User: How does this nanobody sit on its target, a nuclear transport factor 2 family protein from Erythrobacteraceae?

Target: MTDSGAQRDTLSLLHAVIGGKEPPGALAERIADDAVFHSPVMHTPQEGRDLVMQYLGAALQLFSAYDFCYVREIVDGREAMLEFTLTIEGTFVNGIDVISFDEAGNINDFKVFLRPLQGMQKVREKMMAQMARG

Starting nanobody: QVQLVETGGGLVQAGGSLRLSCAASGNISSVFAFGWFRQAPGKQRELVAAIFPGGDTYYADSVKGRFTISRDNTKGSVYLQMNSLKPEDTAVYYCAAILISPEYSFYTYWGRGTQVTVSS

A model of the two together, with the target as the first chain:
Amino acid sequence: MTDSGAQRDTLSLLHAVIGGKEPPGALAERIADDAVFHSPVMHTPQEGRDLVMQYLGAALQLFSAYDFCYVREIVDGREAMLEFTLTIEGTFVNGIDVISFDEAGNINDFKVFLRPLQGMQKVREKMMAQMARG
Amino acid sequence: QVQLVETGGGLVQAGGSLRLSCAASGNISSVFAFGWFRQAPGKQRELVAAIFPGGDTYYADSVKGRFTISRDNTKGSVYLQMNSLKPEDTAVYYCAAILISPEYSFYTYWGRGTQVTVSS
Repeated sequence: MTDSGAQRDTLSLLHAVIGGKEPPGALAERIADDAVFHSPVMHTPQEGRDLVMQYLGAALQLFSAYDFCYVREIVDGREAMLEFTLTIEGTFVNGIDVISFDEAGNINDFKVFLRPLQGMQKVREKMMAQMARG
Repeated sequence: QVQLVETGGGLVQAGGSLRLSCAASGNISSVFAFGWFRQAPGKQRELVAAIFPGGDTYYADSVKGRFTISRDNTKGSVYLQMNSLKPEDTAVYYCAAILISPEYSFYTYWGRGTQVTVSS
């Protein structure tokens, strides 16, 4: 790694945002220009810092309200897997953020997987409900 | 900042079809998603369908397989094809442009709405 310290700083910032110590927008400076976001519920990846931040920021804003907790972290080279849990109105959600970093320690790929099916459905329902309130 | 005008509503027999159109203008390049919502008398406004950048779509369970949302990016037009219409689809239908604020909250510009009435 040419700058593993920057990568660790980016991961620490992600934890701080989820923990409510930093606003979601603080992550924008750590997202690569050509970054890609992969939603757990939509097929098409979202390309570019602006779209990545829109999707990631909205997701982080939603999840922070529901006891979001990272429970396992595995880092190998420029890849990280951060397992998390949250509970939305009594519905358990378990997922993994799979994150890749560039040489500067910035996020260039962010992919979210969720289980169980009922949890994934609840996340989709809540995101759509926020859009409907508008 | 975004103006939306719906057309294509009307009266139709159950089982029939309608195509709603929405002309979008203004600062539409920053829109997160376009959607169609509906509101029946005495009910809350509900999201019926949405279309996102890249072409992914969302549909409410009550309309899946019957309704199709689409967008013409060159004209700024959003469409809702409604097939196999049922009396319970009767509502005022609204075109919506959904944006994300700097605080990562959704906010929405609304059209005036178009009435769809499905007779049995």

Reply: Numbering each chain sequentially, the binder's F52, I98 and F106 gather around the target's helical M131. Its F32, I100 and Y104 meet another helix at Q54, while its D56 hydrogen-bonds to the target's H43–T44 loop. None of these binders has been made or tested, so all structures and outcomes are predictions.

User: What about mutations D56L and Y104H? Besides that loop, D56 touches target M42, and Y104 covers P24, G25, M53, Q54 and G57.

Reply: The calculation strongly disfavors the pair, and no reliable pose emerges. Leucine's side chain cannot hydrogen-bond to the loop, which may matter, but either mutation could be responsible.

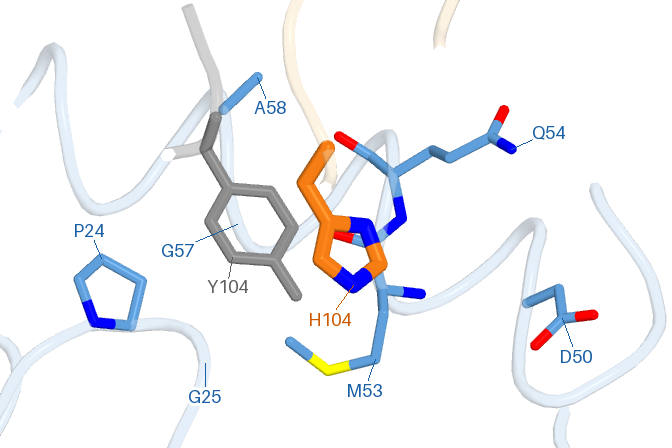
Y104H near target P24, G25 and Q54, with the old side chain gray, the new one orange and target residues blue. Here and below, any dashes link polar atoms that lie close in one sampled model; some don't hold up in repeat predictions, and the text doesn't count them.

User: And D56G with Y104D, replacing the same contacts?

Reply: This round is also strongly disfavored, with the placement uncertain. Both an aspartate's hydrogen bonds and an aromatic ring disappear, so their effects cannot be separated.

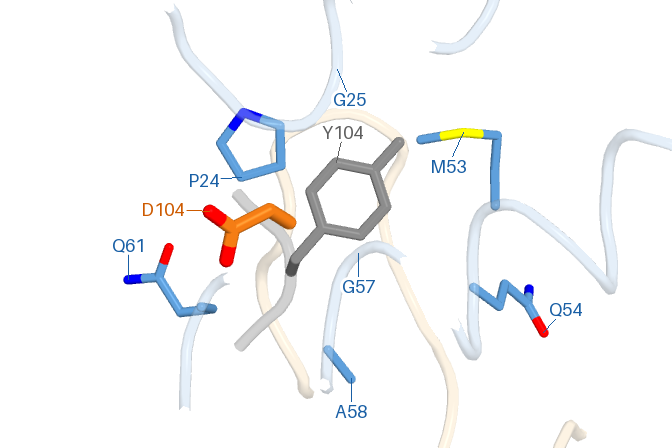
Y104D, overlaid on the earlier pose, near target P24, Q54 and G57.

User: What about L99F with Y104G? In CDR3, L99 has no lasting target contact.

Reply: The calculation favors these, and both enter the running best. F99 grazes target Q54, and G104 brushes P24, G57, A58 and Q61. The binder's S30 and F32 gain backbone hydrogen bonds to Q54 and Y55, and its K64 no longer lies near the like-charged target R124. Glycine may let CDR3 settle differently, though F99 could contribute too. Evidently the tyrosine is dispensable here.

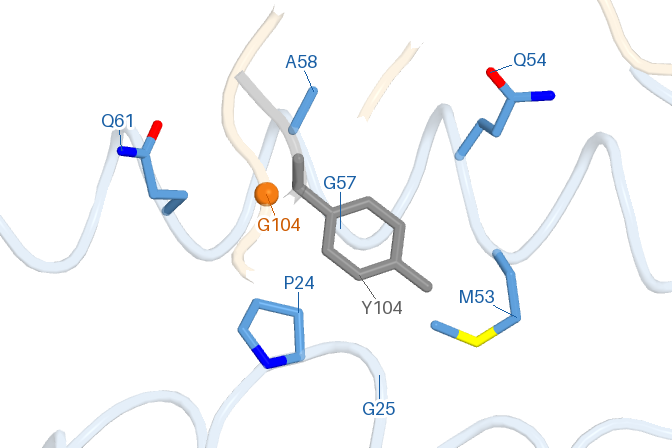
Y104G beside target P24, G57, A58 and Q61.

User: Next is F32L in CDR1, where phenylalanine rests against target Y55 and M131.

Reply: It is disfavored. Leucine reaches both, but the backbone bond to Y55 goes, as do those from binder S30, P53 and P102. The flat ring probably helps seat the surrounding loops.

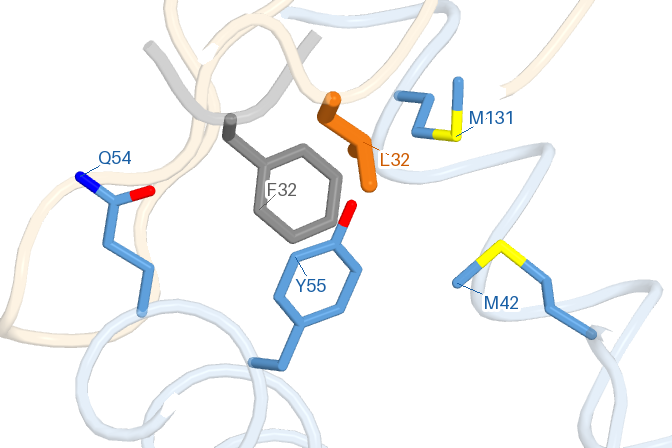
F32L with target Y55 and M131.

User: How do I98A and F106E fare? I98 touches target M131, and F106 touches M127, Q130 and M131.

Reply: They are heavily disfavored, leaving no dependable pose. Shrinking one hydrophobic side chain and charging the other plausibly strips the cover from these methionines.

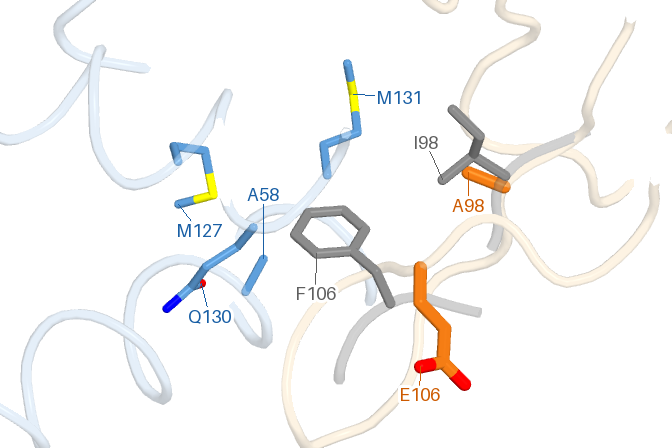
F106E and I98A, overlaid on the earlier pose, by target M127, Q130 and M131.

User: What of A50G and F52M in CDR2? A50 grazes target M131, while F52 contacts M42, M128 and M131.

Reply: The calculation strongly disfavors them. G50 makes no lasting contact, M52 keeps only M42, and hydrogen bonds to target Y55, Q46 and H43 vanish. A flexible methionine may bridge this patch less well than a ring, although glycine could also loosen the binder.

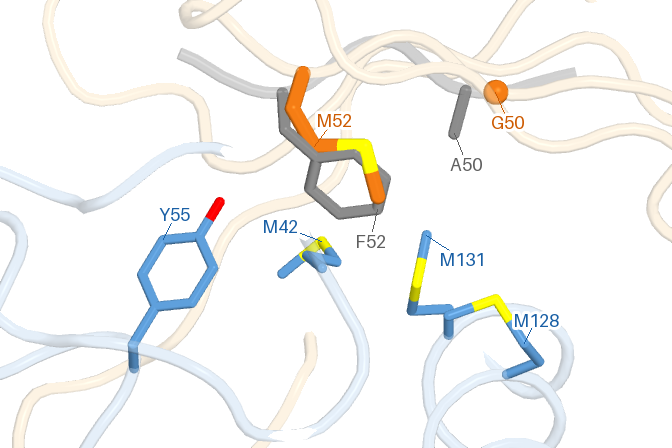
F52M and A50G near target M42, M128 and M131.

User: And F99E with I100L? F99 skims target Q54, and I100 lies against Q54 and A58, with a backbone bond to Q54.

Reply: This pair is disfavored. L100 keeps those contacts and E99 has no steady partner. The backbone bonds from binder S30 and F32 disappear, and K64 again approaches target R124. Either mutation might shift the seating.

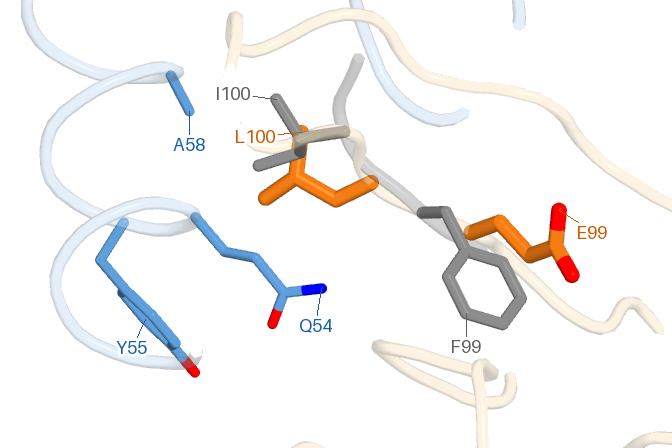
I100L and F99E near target Q54 and A58.

User: What about D56G with F99A, at the aspartate bound to the H43–T44 backbone and the ring skimming Q54?

Reply: The result is strongly disfavored, without a trustworthy pose. D56 is replaced yet again, which makes it a suspect, but F99A may share the blame.

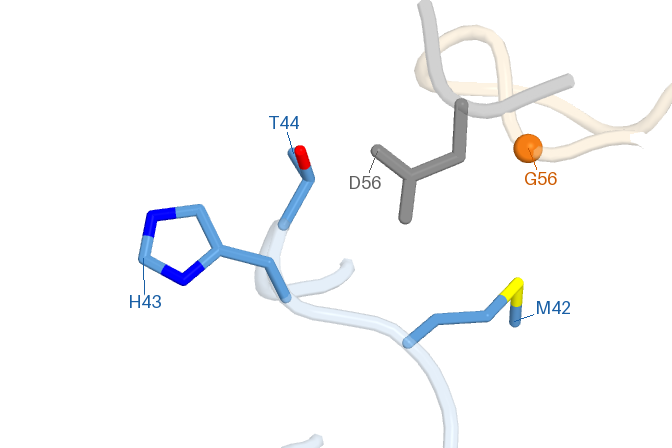
D56G by target M42, H43 and T44.

User: Then E103D and S105D in CDR3? E103 only brushes target P24 and Q61, and S105 brushes Q61.

Reply: Both join the running best, as the calculation favors the pair. D103 hydrogen-bonds to the G25 backbone and makes a backbone bond with Q61, while D105 also bonds to Q61. Short carboxylates seem well placed for these polar groups, apparently outweighing the loss of F32's bond to Y55 and F106's contact with M127.

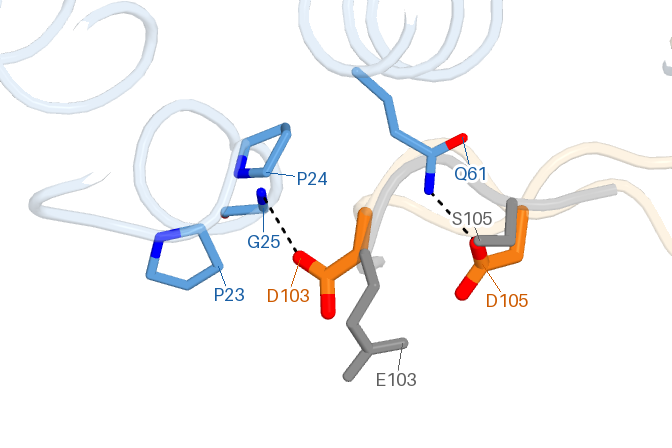
E103D and S105D beside target P24, G25 and Q61.

User: Suppose those hydrogen-bonding aspartates change through D103K and D105L?

Reply: That is disfavored. K103 merely skims target P24 and Q61, L105 leans on Q61, and binder P102 loses its backbone bond to G25. This edge appears to prefer hydrogen-bond acceptors over added bulk.

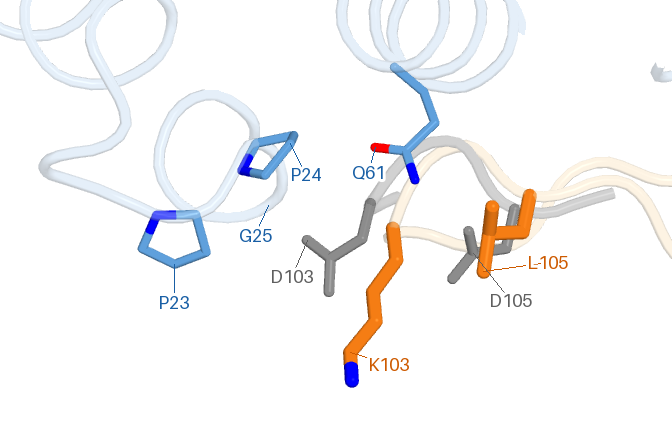
D103K and D105L beside target P24, G25 and Q61.

User: What about P102L alone, where the proline's backbone bonds to that of target G25?

Reply: The calculation disfavors it. The bond survives, so the contacts offer no clear explanation. Proline's rigidity may help shape CDR3.

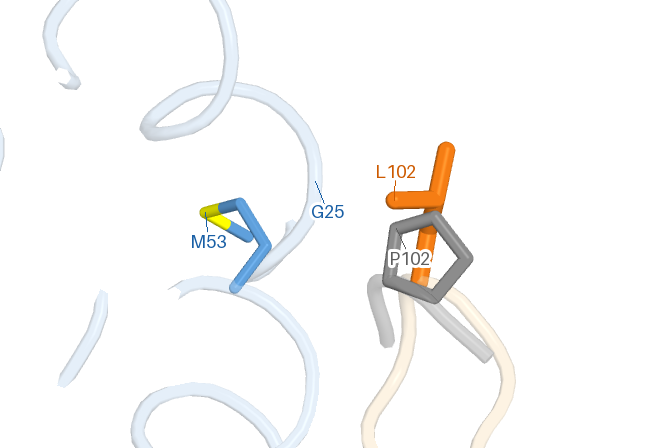
P102L near target G25 and M53.

User: And F32Y, at the ring against target Y55 and M131?

Reply: It is disfavored, although tyrosine keeps both contacts and binder F52 gains M128. The hydroxyl may be awkward to bury there. Together with leucine's result, this suggests a need for an unadorned aromatic ring.

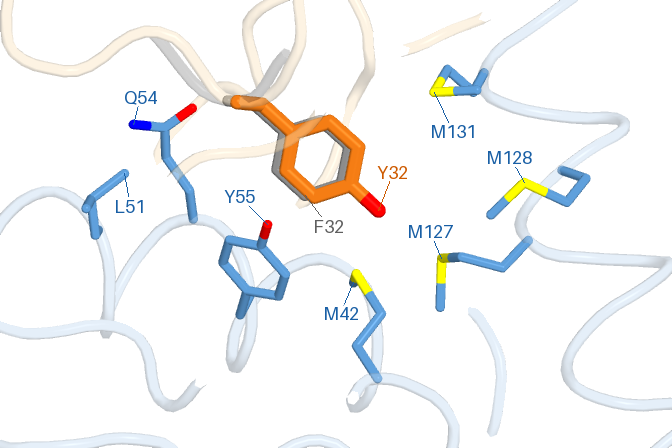
F32Y among target Y55, M128 and M131.

User: How about D56H alone? The aspartate still touches target M42 and bonds to the H43–T44 backbone.

Reply: This mutation is disfavored. Histidine retains M42 but loses the hydrogen bonds. With position 56 now isolated, the likely lesson is that this loop's backbone suits a compact carboxylate.

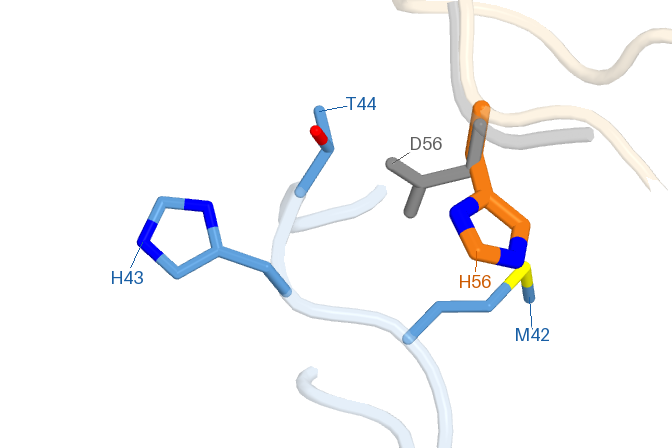
D56H by target M42, H43 and T44.

User: What about G54L and F106W? The binder's G54 grazes target T44, and F106 contacts A58, Q130 and M131.

Reply: The calculation disfavors them by a wide margin. L54 presses on T44, and W106 trades A58 for M127 and G134. Meanwhile, binder P53 loses Q46 and L51, and framework L47 loses A132. Extra bulk at either site may pry neighboring contacts apart.

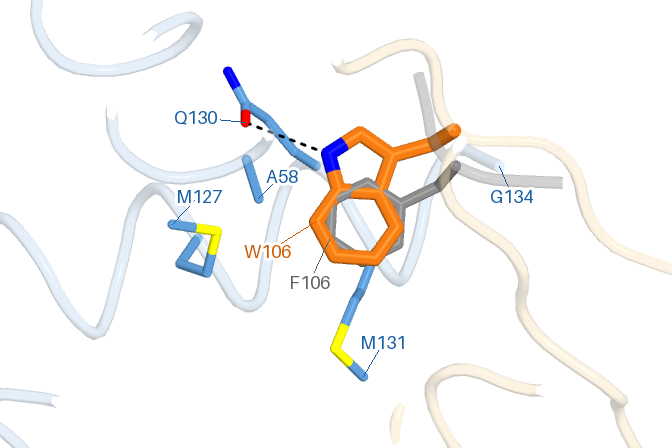
F106W among target A58, M127, Q130, M131 and G134.

User: And I100V, where isoleucine sits against target Q54 and A58?

Reply: It is favored and becomes part of the running best. Valine preserves both contacts and the backbone bond to Q54. Binder F32 regains Q54 and its bond to Y55, and F52 regains M128, though D103 releases G25. Removing a methyl group may allow closer seating against the helix.

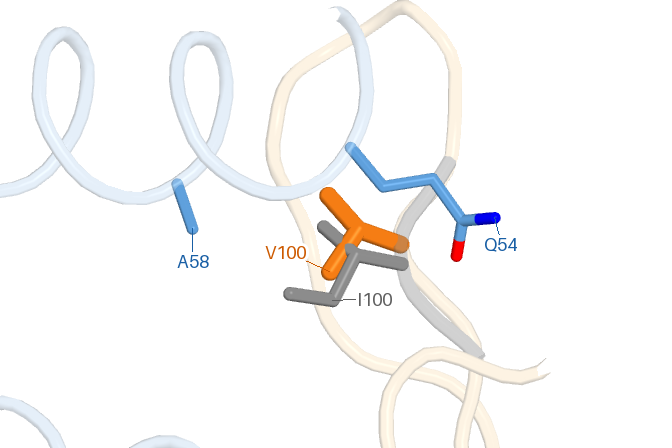
I100V against target Q54 and A58.

User: Which design comes out best overall?

Reply: The one carrying L99F, I100V, E103D, Y104G and S105D. The calculation favors it greatly over the start and models its interface with confidence.

Final nanobody: QVQLVETGGGLVQAGGSLRLSCAASGNISSVFAFGWFRQAPGKQRELVAAIFPGGDTYYADSVKGRFTISRDNTKGSVYLQMNSLKPEDTAVYYCAAIFVSPDGDFYTYWGRGTQVTVSS

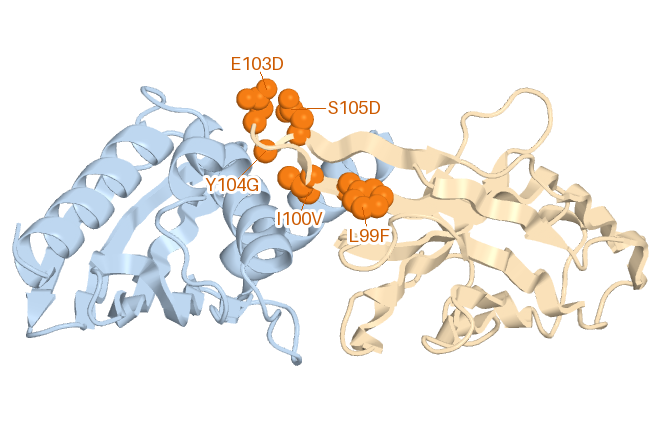
The final complex, with the target pale blue, the binder pale orange and side chains differing from the start as orange spheres.

User: So what does this target want from a binder?

Reply: The predictions favor hydrophobic cover for target Y55, M42, M127, M128 and M131, supplied by binder F32, F52, I98 and F106. They also favor aspartate at binder position 56 for the H43–T44 backbone, a compact valine at 100 against Q54 and A58, and proline at 102 beside G25. In CDR3, F99 with G104 does well, as do aspartates at 103 and 105 facing Q61, each supported only as a pair.

Avoid leucine or tyrosine at 32, histidine at 56 and leucine at 102. Paired mutations also caution against thinning the hydrophobic cover, adding bulk at 54 and 106, or giving up the hydrogen bonds to target Q61.